The target is a DUF4160 domain-containing protein from Thiotrichales, possibly one domain of a longer chain: MPTIAEIFGYYVRMFYGDHNPPHIHIYKKKECVAIVNIKTLETAESKLNPKQENNIKNWVNNNQDKLLKIWNEYQI
The binder is a nanobody of 118 residues, and this is the starting design: EVQLQESGGGLVQAGGSLRLSCAASGSIFRIYNAGWYRQAPGKQREVVAVINSDGSTKYVDSVKGRFTISRDNAKNTVYLQMNSLKPEDTAVYYCNVIFRPRFLYDEWGKGTLVTVSS

Co-folded model of the target and the binder:
Amino acid sequence: MPTIAEIFGYYVRMFYGDHNPPHIHIYKKKECVAIVNIKTLETAESKLNPKQENNIKNWVNNNQDKLLKIWNEYQI
Amino acid sequence: EVQLQESGGGLVQAGGSLRLSCAASGSIFRIYNAGWYRQAPGKQREVVAVINSDGSTKYVDSVKGRFTISRDNAKNTVYLQMNSLKPEDTAVYYCNVIFRPRFLYDEWGKGTLVTVSS
Repeated sequence: MPTIAEIFGYYVRMFYGDHNPPHIHIYKKKECVAIVNIKTLETAESKLNPKQENNIKNWVNNNQDKLLKIWNEYQI
Repeated sequence: EVQLQESGGGLVQAGGSLRLSCAASGSIFRIYNAGWYRQAPGKQREVVAVINSDGSTKYVDSVKGRFTISRDNAKNTVYLQMNSLKPEDTAVYYCNVIFRPRFLYDEWGKGTLVTVSS
């Protein structure tokens, strides 16, 4: 799945034509370490510690409009 | 470690057909999501088709009605049937496979060249 950003040593990835709600995948190398809801900031399947998770959530919160724009472009 | 083996590329006349295959080596992981992407010389890689975990498929407009993505879970293989090929379909085609459990492992193939001559 395409990488749309690189933050804190993680890859931010989004799958084309994915199911709602709007979300991103956080990867370390080839392994998914968290799934983040773009709108609610809720995480799923998280392997992150609380500090790492808060850093990711803050970044998502500060980039919501950009991420939702990319999400809508990926709805093919 | 999972490896993807792509096959089925080659030279074909316009209006022809090709079937691309993307086989995952090893029985350790099962396909969750998959997609086909292509990159023409000097262009960015673009999505072609995707298949989701529930089996639903989606296509870019330029290939709708001509291309079909499918998978065989028993063979851990993803396919792209390409019909009515056009010279603008000429590209290196890459498969991308996301493995179970949900989004556990993301892997890309090395690419297979498709050349469509007029």

Both chains are numbered sequentially as shown, so nanobody positions do not follow an antibody numbering scheme. The structures here are models, and favorable or unfavorable means a computed interface prediction, not a measured affinity.

The site on the target combines strand residues R13, Y27, E31 and C32 with loop residues M1, P2, F15 to H19, K30, E45, K47, Q75 and I76. It offers greasy and aromatic surface at M1, F15, Y16 and I76, and a charged patch containing R13, K30, E31, E45 and K47. In the starting model, the binder's CDR1 and CDR2 face mainly the F15–H19 loop: N33 and V50 rest against F15, and N52 hydrogen-bonds to the backbone of G17. K58 lies against I76. CDR3 covers the rest, with I98 on M1 and F15, R102 paired with E45, F103 among M1, H25, C32 and I35, and E107 paired with K30. The starting design is the first baseline.

The first candidate carries V50→I/Y105→W. V50, in CDR2, sits against F15 and Y16 of the target, while Y105, in CDR3, lies on K30. The pair is computed to be strongly unfavorable, and the baseline stands. The model finds no placement it trusts, so there are no new contacts to read. Both replacements are larger than the originals, and the added bulk may not fit, though the pair cannot show which one matters.

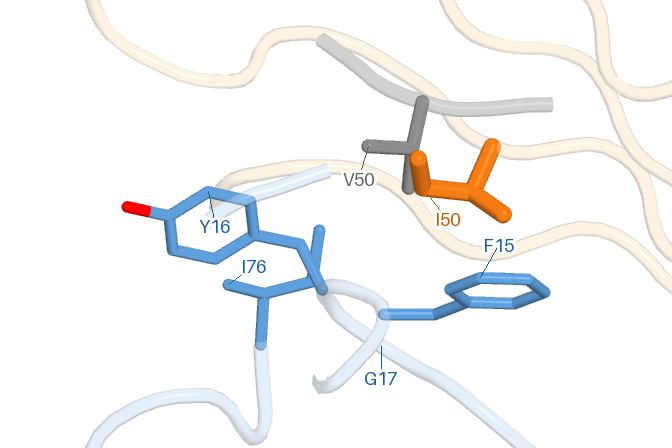
Close-up of V50→I, with the old side chain in gray, the new one in orange and target residues F15, Y16, G17 and I76 in blue. Each close-up shows one of several predicted models, with close polar atoms joined by dashes; a bond that most other predictions lack is treated as absent in the text.

The next candidate joins N52→M in CDR2 to L104→F in CDR3. N52 hydrogen-bonds through its side chain to the backbone of G17 and touches H19; L104 shares a backbone-to-backbone hydrogen bond with C32. This candidate is more likely to bind, by the model, and both mutations enter the baseline. M52 now lies on F15 and G17, and F104 reaches E45 while its backbone hydrogen-bonds to Y27. R102 loses its pairing with E45. A plausible reason is that added nonpolar surface at the interface outweighs the polar contacts given up, but the two mutations are not separated here.

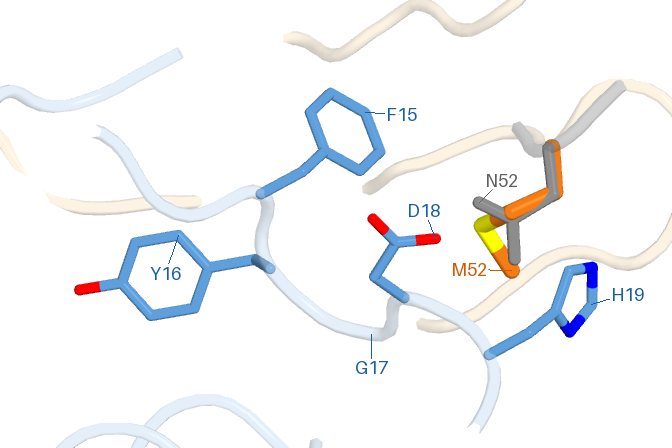
Close-up of N52→M with target residues F15, Y16, G17, D18 and H19.

Y32→H/F103→G follows. Y32, in CDR1, has no steady contact with the target. F103, in CDR3, lies on E31 and K47 and shares a backbone-to-backbone hydrogen bond with C32. The double mutant is computed to be favorable and becomes the baseline. H32 still touches nothing steadily, and G103 keeps the C32 bond without any side chain. M52 gains contact with D18, while Y105 lets go of E31. Perhaps the large aromatic ring at 103 was crowding this part of the interface; the contribution of H32 remains open.

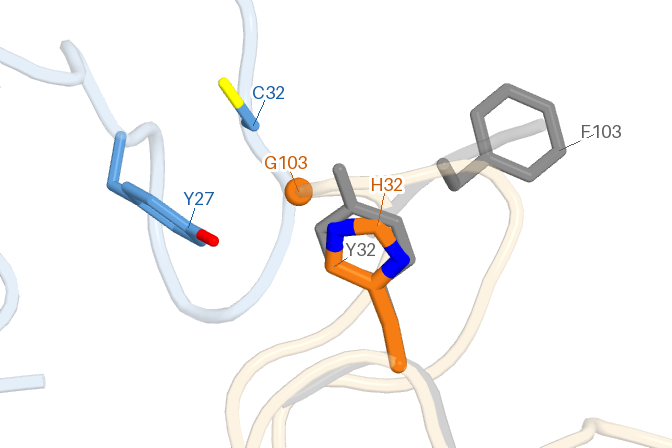
Close-up of F103→G and Y32→H with target residues Y27 and C32, the old binder laid onto the new pose.

I98→P changes a CDR3 residue whose greasy side chain rests against M1 and F15. By the model, this candidate is much less likely to bind, and I98 is kept. No trustworthy placement emerges. Proline is rigid and cannot donate a backbone hydrogen bond, so it may disturb the loop as well as reduce the nonpolar surface.

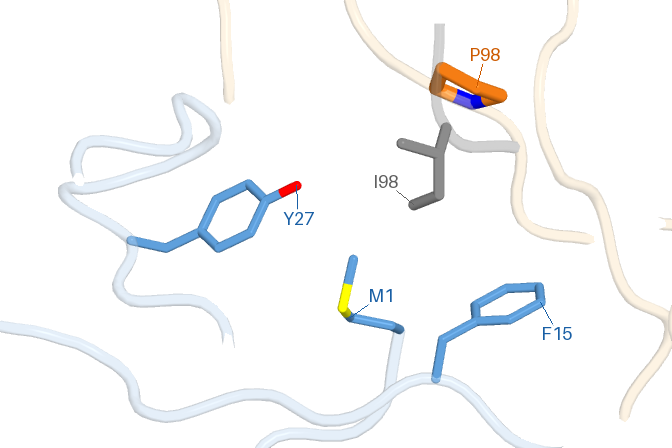
Close-up of I98→P with target residues M1, F15 and Y27, the variant laid onto the earlier design's pose.

In N33→E/M52→N, the CDR1 residue N33 starts out against F15, and the CDR2 residue M52 covers F15, G17 and D18. The combination is computed to be unfavorable, so neither mutation is carried forward. N52 recovers the side-chain hydrogen bond to the backbone of G17 seen in the starting design, but the methionine's contacts are gone. E33 still touches F15, now with its negative charge close to that of D18. Charge repulsion and lost nonpolar contact could each contribute.

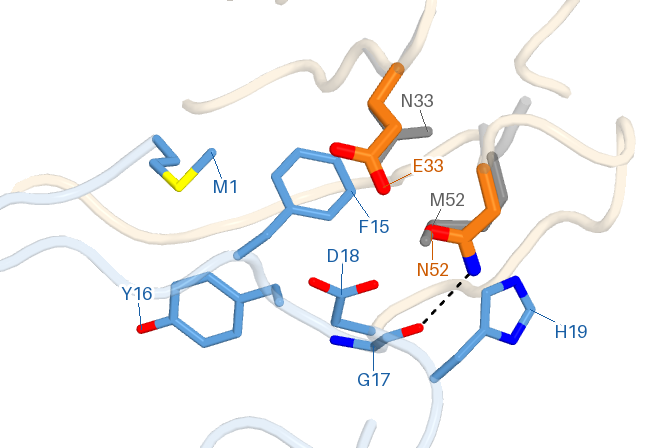
Close-up of M52→N and N33→E with target residues M1, F15, Y16, G17, D18 and H19.

K58→N tests the far end of CDR2. In the baseline, the K58 side chain hydrogen-bonds to the backbone of G17 and lies along G17 and I76. The asparagine version is less likely to bind, by the model, and K58 stays. N58 still meets I76 but loses G17 altogether, and the backbone bond between G103 and C32 also disappears. The shorter side chain probably cannot span both target residues.

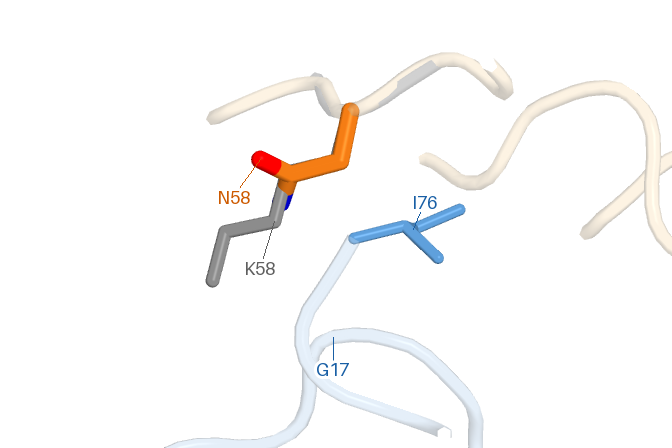
Close-up of K58→N with target residues G17 and I76.

G103→F puts the phenylalanine back at 103 while leaving H32 in place. G103 contributes only its backbone-to-backbone hydrogen bond with C32. The change is computed to be unfavorable, and glycine remains in the baseline. F103 makes only marginal contact with C32, the backbone bond is lost, and M52 no longer reaches D18. This isolates part of the earlier double mutation: with H32 present, glycine is preferred to phenylalanine, probably because it takes up less room.

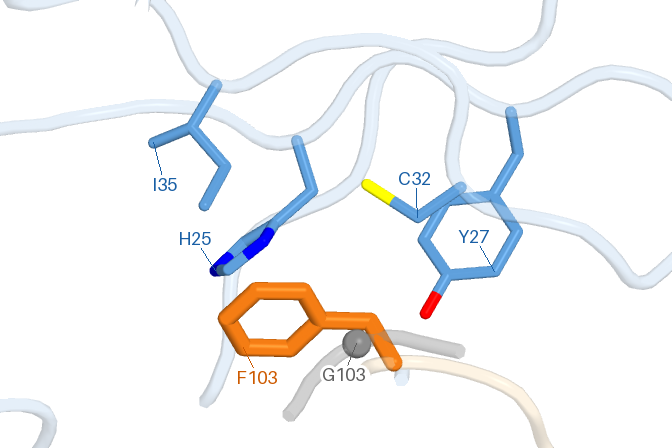
Close-up of G103→F with target residues H25, Y27, C32 and I35.

D106→I alters a busy CDR3 position. The D106 side chain hydrogen-bonds to the backbone of M1 and forms a salt bridge with R13; the residue also rests against Y27 and shares a backbone-to-backbone hydrogen bond with K30. With isoleucine, the candidate is much less likely to bind, by the model, and it is set aside. The placement is no longer reliable. Isoleucine has no charge to offer R13 and no polar group to offer M1, which likely explains much of the loss.

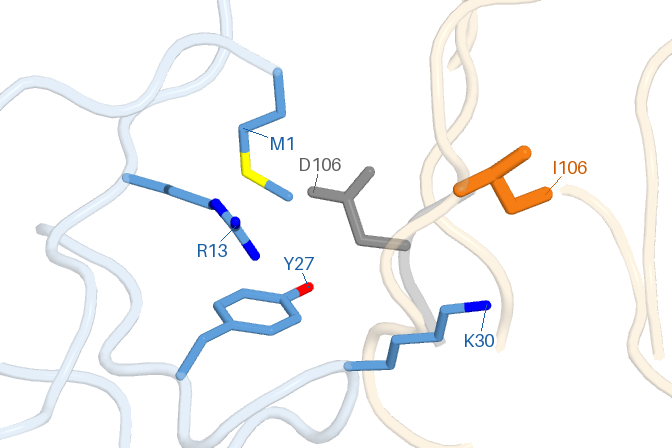
Close-up of D106→I with target residues M1, R13, Y27 and K30.

K58→A returns to the lysine that bridges G17 and I76, this time trimming it to a methyl group. The candidate is computed to be unfavorable, and the baseline keeps its lysine. A58 still touches I76, but the contact and hydrogen bond to G17 are gone. As with asparagine, losing the long, polar-tipped side chain is the likely cost.

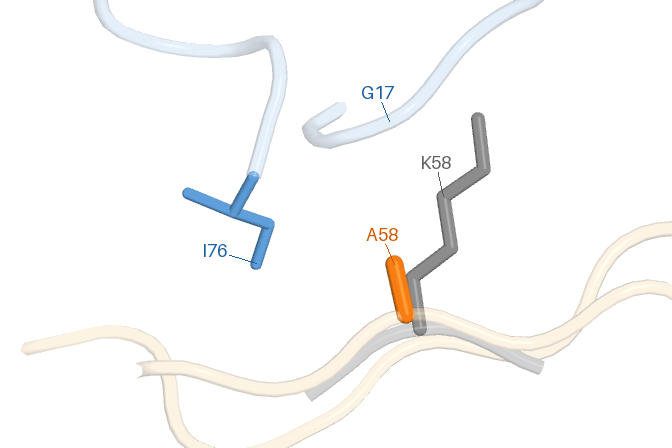
Close-up of K58→A with target residues G17 and I76.

M52→T/D106→M changes CDR2 and CDR3 together. M52 lies over F15, G17 and D18; D106 has the bonds to M1, R13 and K30 just described, along with its contact on Y27. The pair is less likely to bind, by the model, and is not adopted. T52 only grazes F15, G17 and H19. M106 still touches R13 and Y27 and keeps the backbone bond to K30, but the salt bridge and the bond to M1 are lost, as is W108's contact with M1. Less nonpolar cover at 52 and the missing charge at 106 both fit the result, and the pair does not apportion the blame.

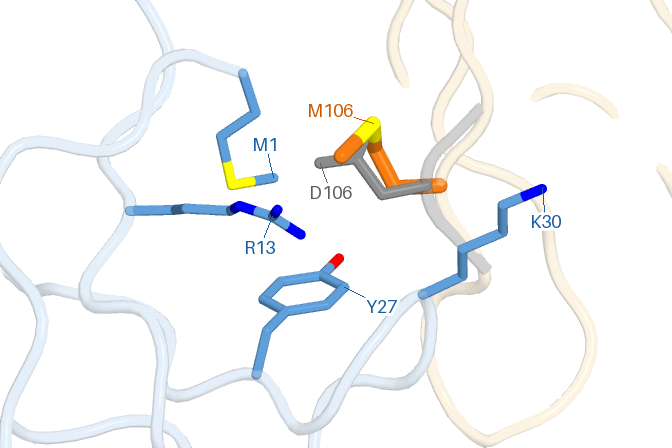
Close-up of D106→M with target residues M1, R13, Y27 and K30.

D106→S keeps a small polar side chain where the aspartate pairs with R13 and hydrogen-bonds to the backbone of M1. It is computed to be strongly unfavorable, and D106 is retained. S106 still meets Y27 and keeps the backbone bond to K30, but its side chain holds neither R13 nor M1. Polarity without the negative charge therefore seems insufficient.

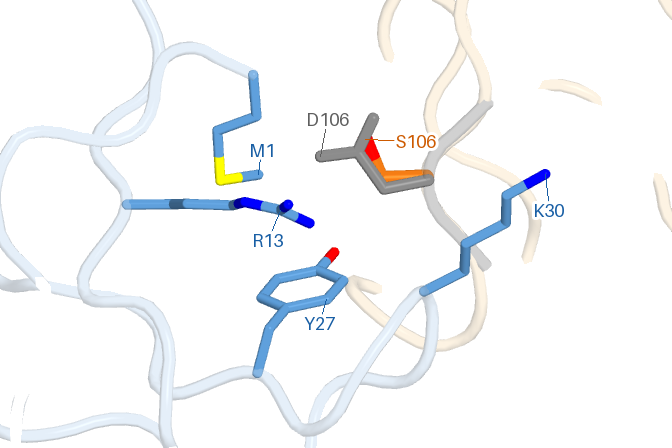
Close-up of D106→S with target residues M1, R13, Y27 and K30.

K58→F/F104→H replaces the lysine that reaches G17 and I76, together with a CDR3 phenylalanine that has only marginal contact with K30 and C32 in the current baseline. This candidate is much less likely to bind, by the model, and both original residues stay. No reliable contacts can be described. Phenylalanine cannot supply the polar tip of K58, which may account for part of the loss; the effect of H104 cannot be separated.

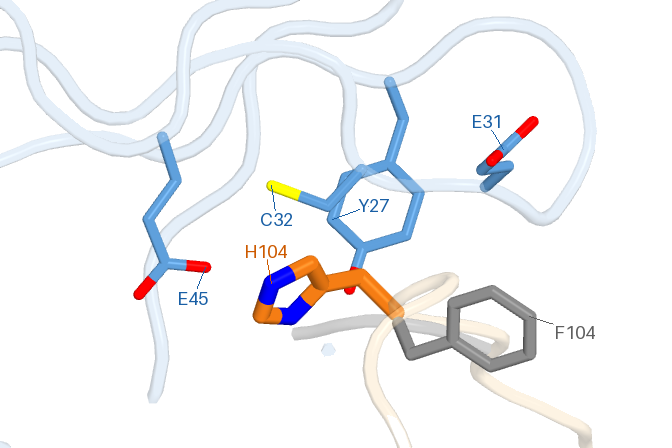
Close-up of F104→H with target residues Y27, E31, C32 and E45, the variant laid onto the earlier design's pose.

I98→W substitutes a much larger greasy side chain for the isoleucine lying on M1 and F15. The mutation is computed to be strongly unfavorable, leaving the baseline unchanged. Again the model commits to no placement. Since tryptophan is amply nonpolar, its size is the likelier problem.

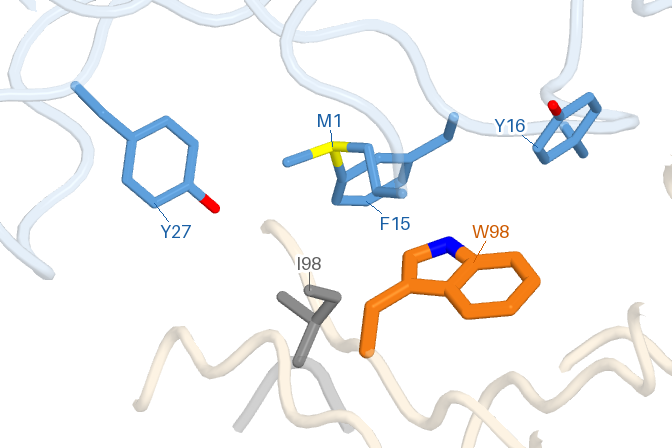
Close-up of I98→W with target residues M1, F15, Y16 and Y27.

N96→M/I98→L changes two CDR3 residues. The N96 side chain hydrogen-bonds to the backbone of M1, and I98 rests against M1 and F15. Together the mutations make the candidate much less likely to bind, by the model, and neither is kept. M96 covers M1 and F15, while L98 retains only M1. F104 gains contact with C32, and D106 with M1. The lost polar bond at 96 may matter, but these contacts do not readily explain so large a drop.

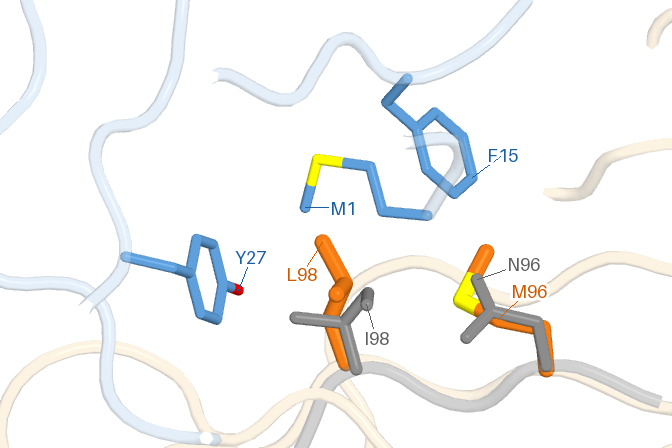
Close-up of I98→L and N96→M with target residues M1, F15 and Y27.

P101→R sits in CDR3, where the proline has no steady contact with the target. The mutation is computed to be favorable, and R101 joins the baseline. The arginine itself touches nothing steadily either. Around it, Y105 leaves K30 for E31, where it gains a hydrogen bond, and the backbone bond to C32 passes from G103 to F104. Any benefit therefore appears indirect, perhaps through a loop freed from proline's rigidity.

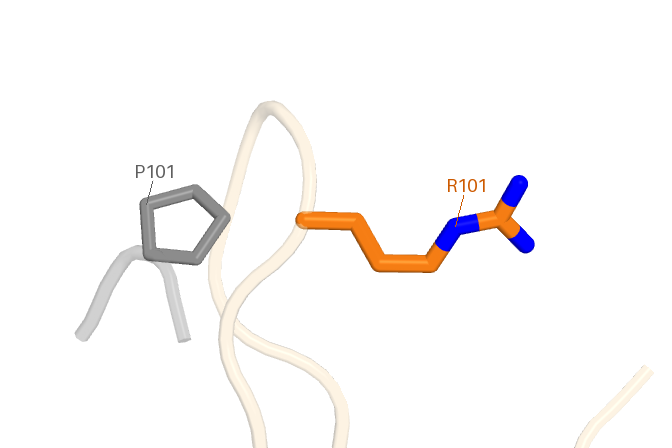
Close-up of P101→R, the old binder laid onto the new pose, with no target residue close enough to be drawn.

D54→G removes a charged CDR2 side chain that only grazes H19. The prediction is essentially unchanged, so the baseline keeps D54. G54 has no steady contact with the target, and so little was at stake at this position that a neutral result is unsurprising.

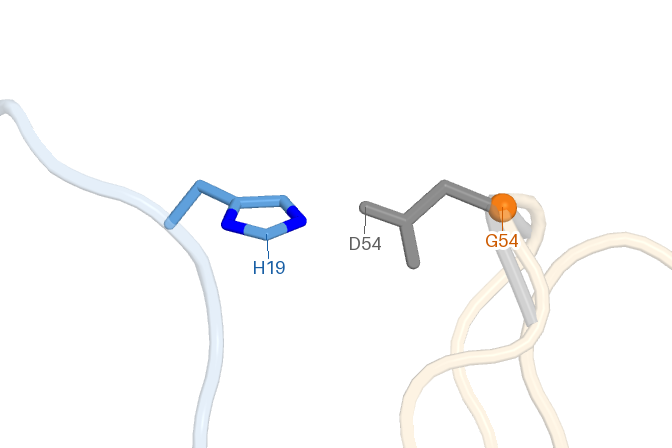
Close-up of D54→G with target residue H19.

K58→Y/Y59→F changes neighboring CDR2 residues. K58 bonds to the backbone of G17 and lies on I76, which Y59 touches only lightly. By the model, the pair is much less likely to bind, and it is discarded. No dependable placement results. Tyrosine is polar at its tip but bulky and uncharged, perhaps a poor stand-in for a slender lysine; the share owed to F59 is unknown.

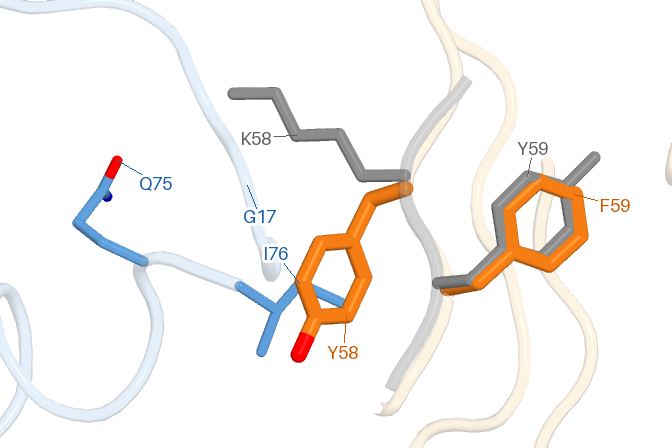
Close-up of K58→Y and Y59→F with target residues G17, Q75 and I76, the variant laid onto the earlier design's pose.

G35→K places a long, charged side chain in CDR1 where glycine has only slight contact with F15. It is computed to be strongly unfavorable, and G35 stays. The model offers no trustworthy placement. Lysine's bulk and charge probably suit neither the space nor the aromatic neighbor.

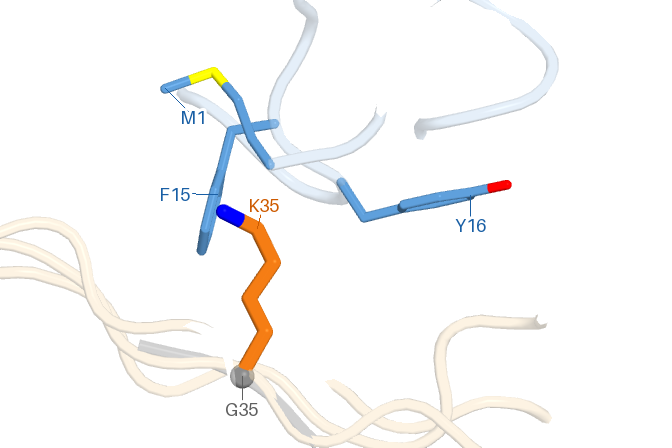
Close-up of G35→K with target residues M1, F15 and Y16, the variant laid onto the earlier design's pose.

The best design overall is therefore the P101→R candidate, which carries Y32→H, N52→M, P101→R, F103→G and L104→F relative to the start, and is predicted to be far better than it: EVQLQESGGGLVQAGGSLRLSCAASGSIFRIHNAGWYRQAPGKQREVVAVIMSDGSTKYVDSVKGRFTISRDNAKNTVYLQMNSLKPEDTAVYYCNVIFRRRGFYDEWGKGTLVTVSS

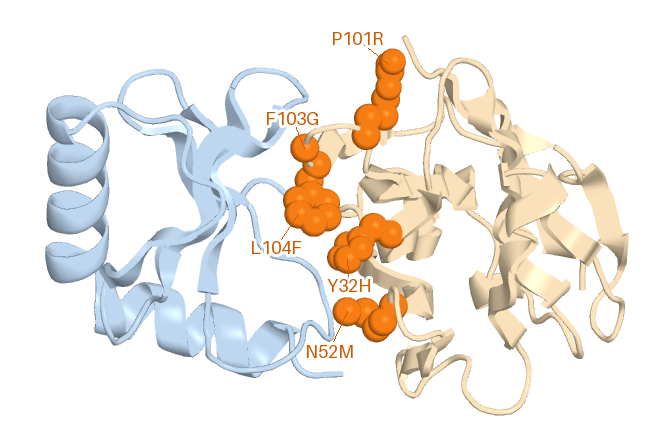
The whole final complex, with the target in pale blue, the binder in pale orange and the side chains that differ from the start as orange spheres.

For this target, the predictions favor a binder that covers the F15–G17 loop and M1 with fitted nonpolar side chains and meets the charged residues with matching partners. At 98, isoleucine serves M1 and F15 best among the residues tried: proline and tryptophan each fail alone, and leucine fails in company with N96→M. At 52, methionine is favored over asparagine and threonine, although every comparison there includes a second mutation. V50 also belongs to this nonpolar surface, but its isoleucine variant was tried only alongside Y105→W.

Position 58 wants a long side chain with a polar tip, able to lie on I76 and reach the backbone of G17. Asparagine and alanine each weaken the prediction on their own, and both aromatic replacements do worse still, though each comes with a partner mutation. Position 106 wants aspartate's negative charge for R13 and its side-chain bond to the backbone of M1; serine and isoleucine each cost a great deal. E107 with K30, and R100 with E45, supply further charge pairs in the final model, but neither binder position was varied.

Small residues have their place too. Glycine at 103 is preferred to phenylalanine when H32 is present, and G35 does not tolerate lysine. R101 helps without touching the target, whereas D54 can be exchanged for glycine with little effect. What to avoid is bulk at 35, 98 or 103, loss of charge at 106, and shortening the reach at 58. The separate contributions of H32 and F104 remain unsettled.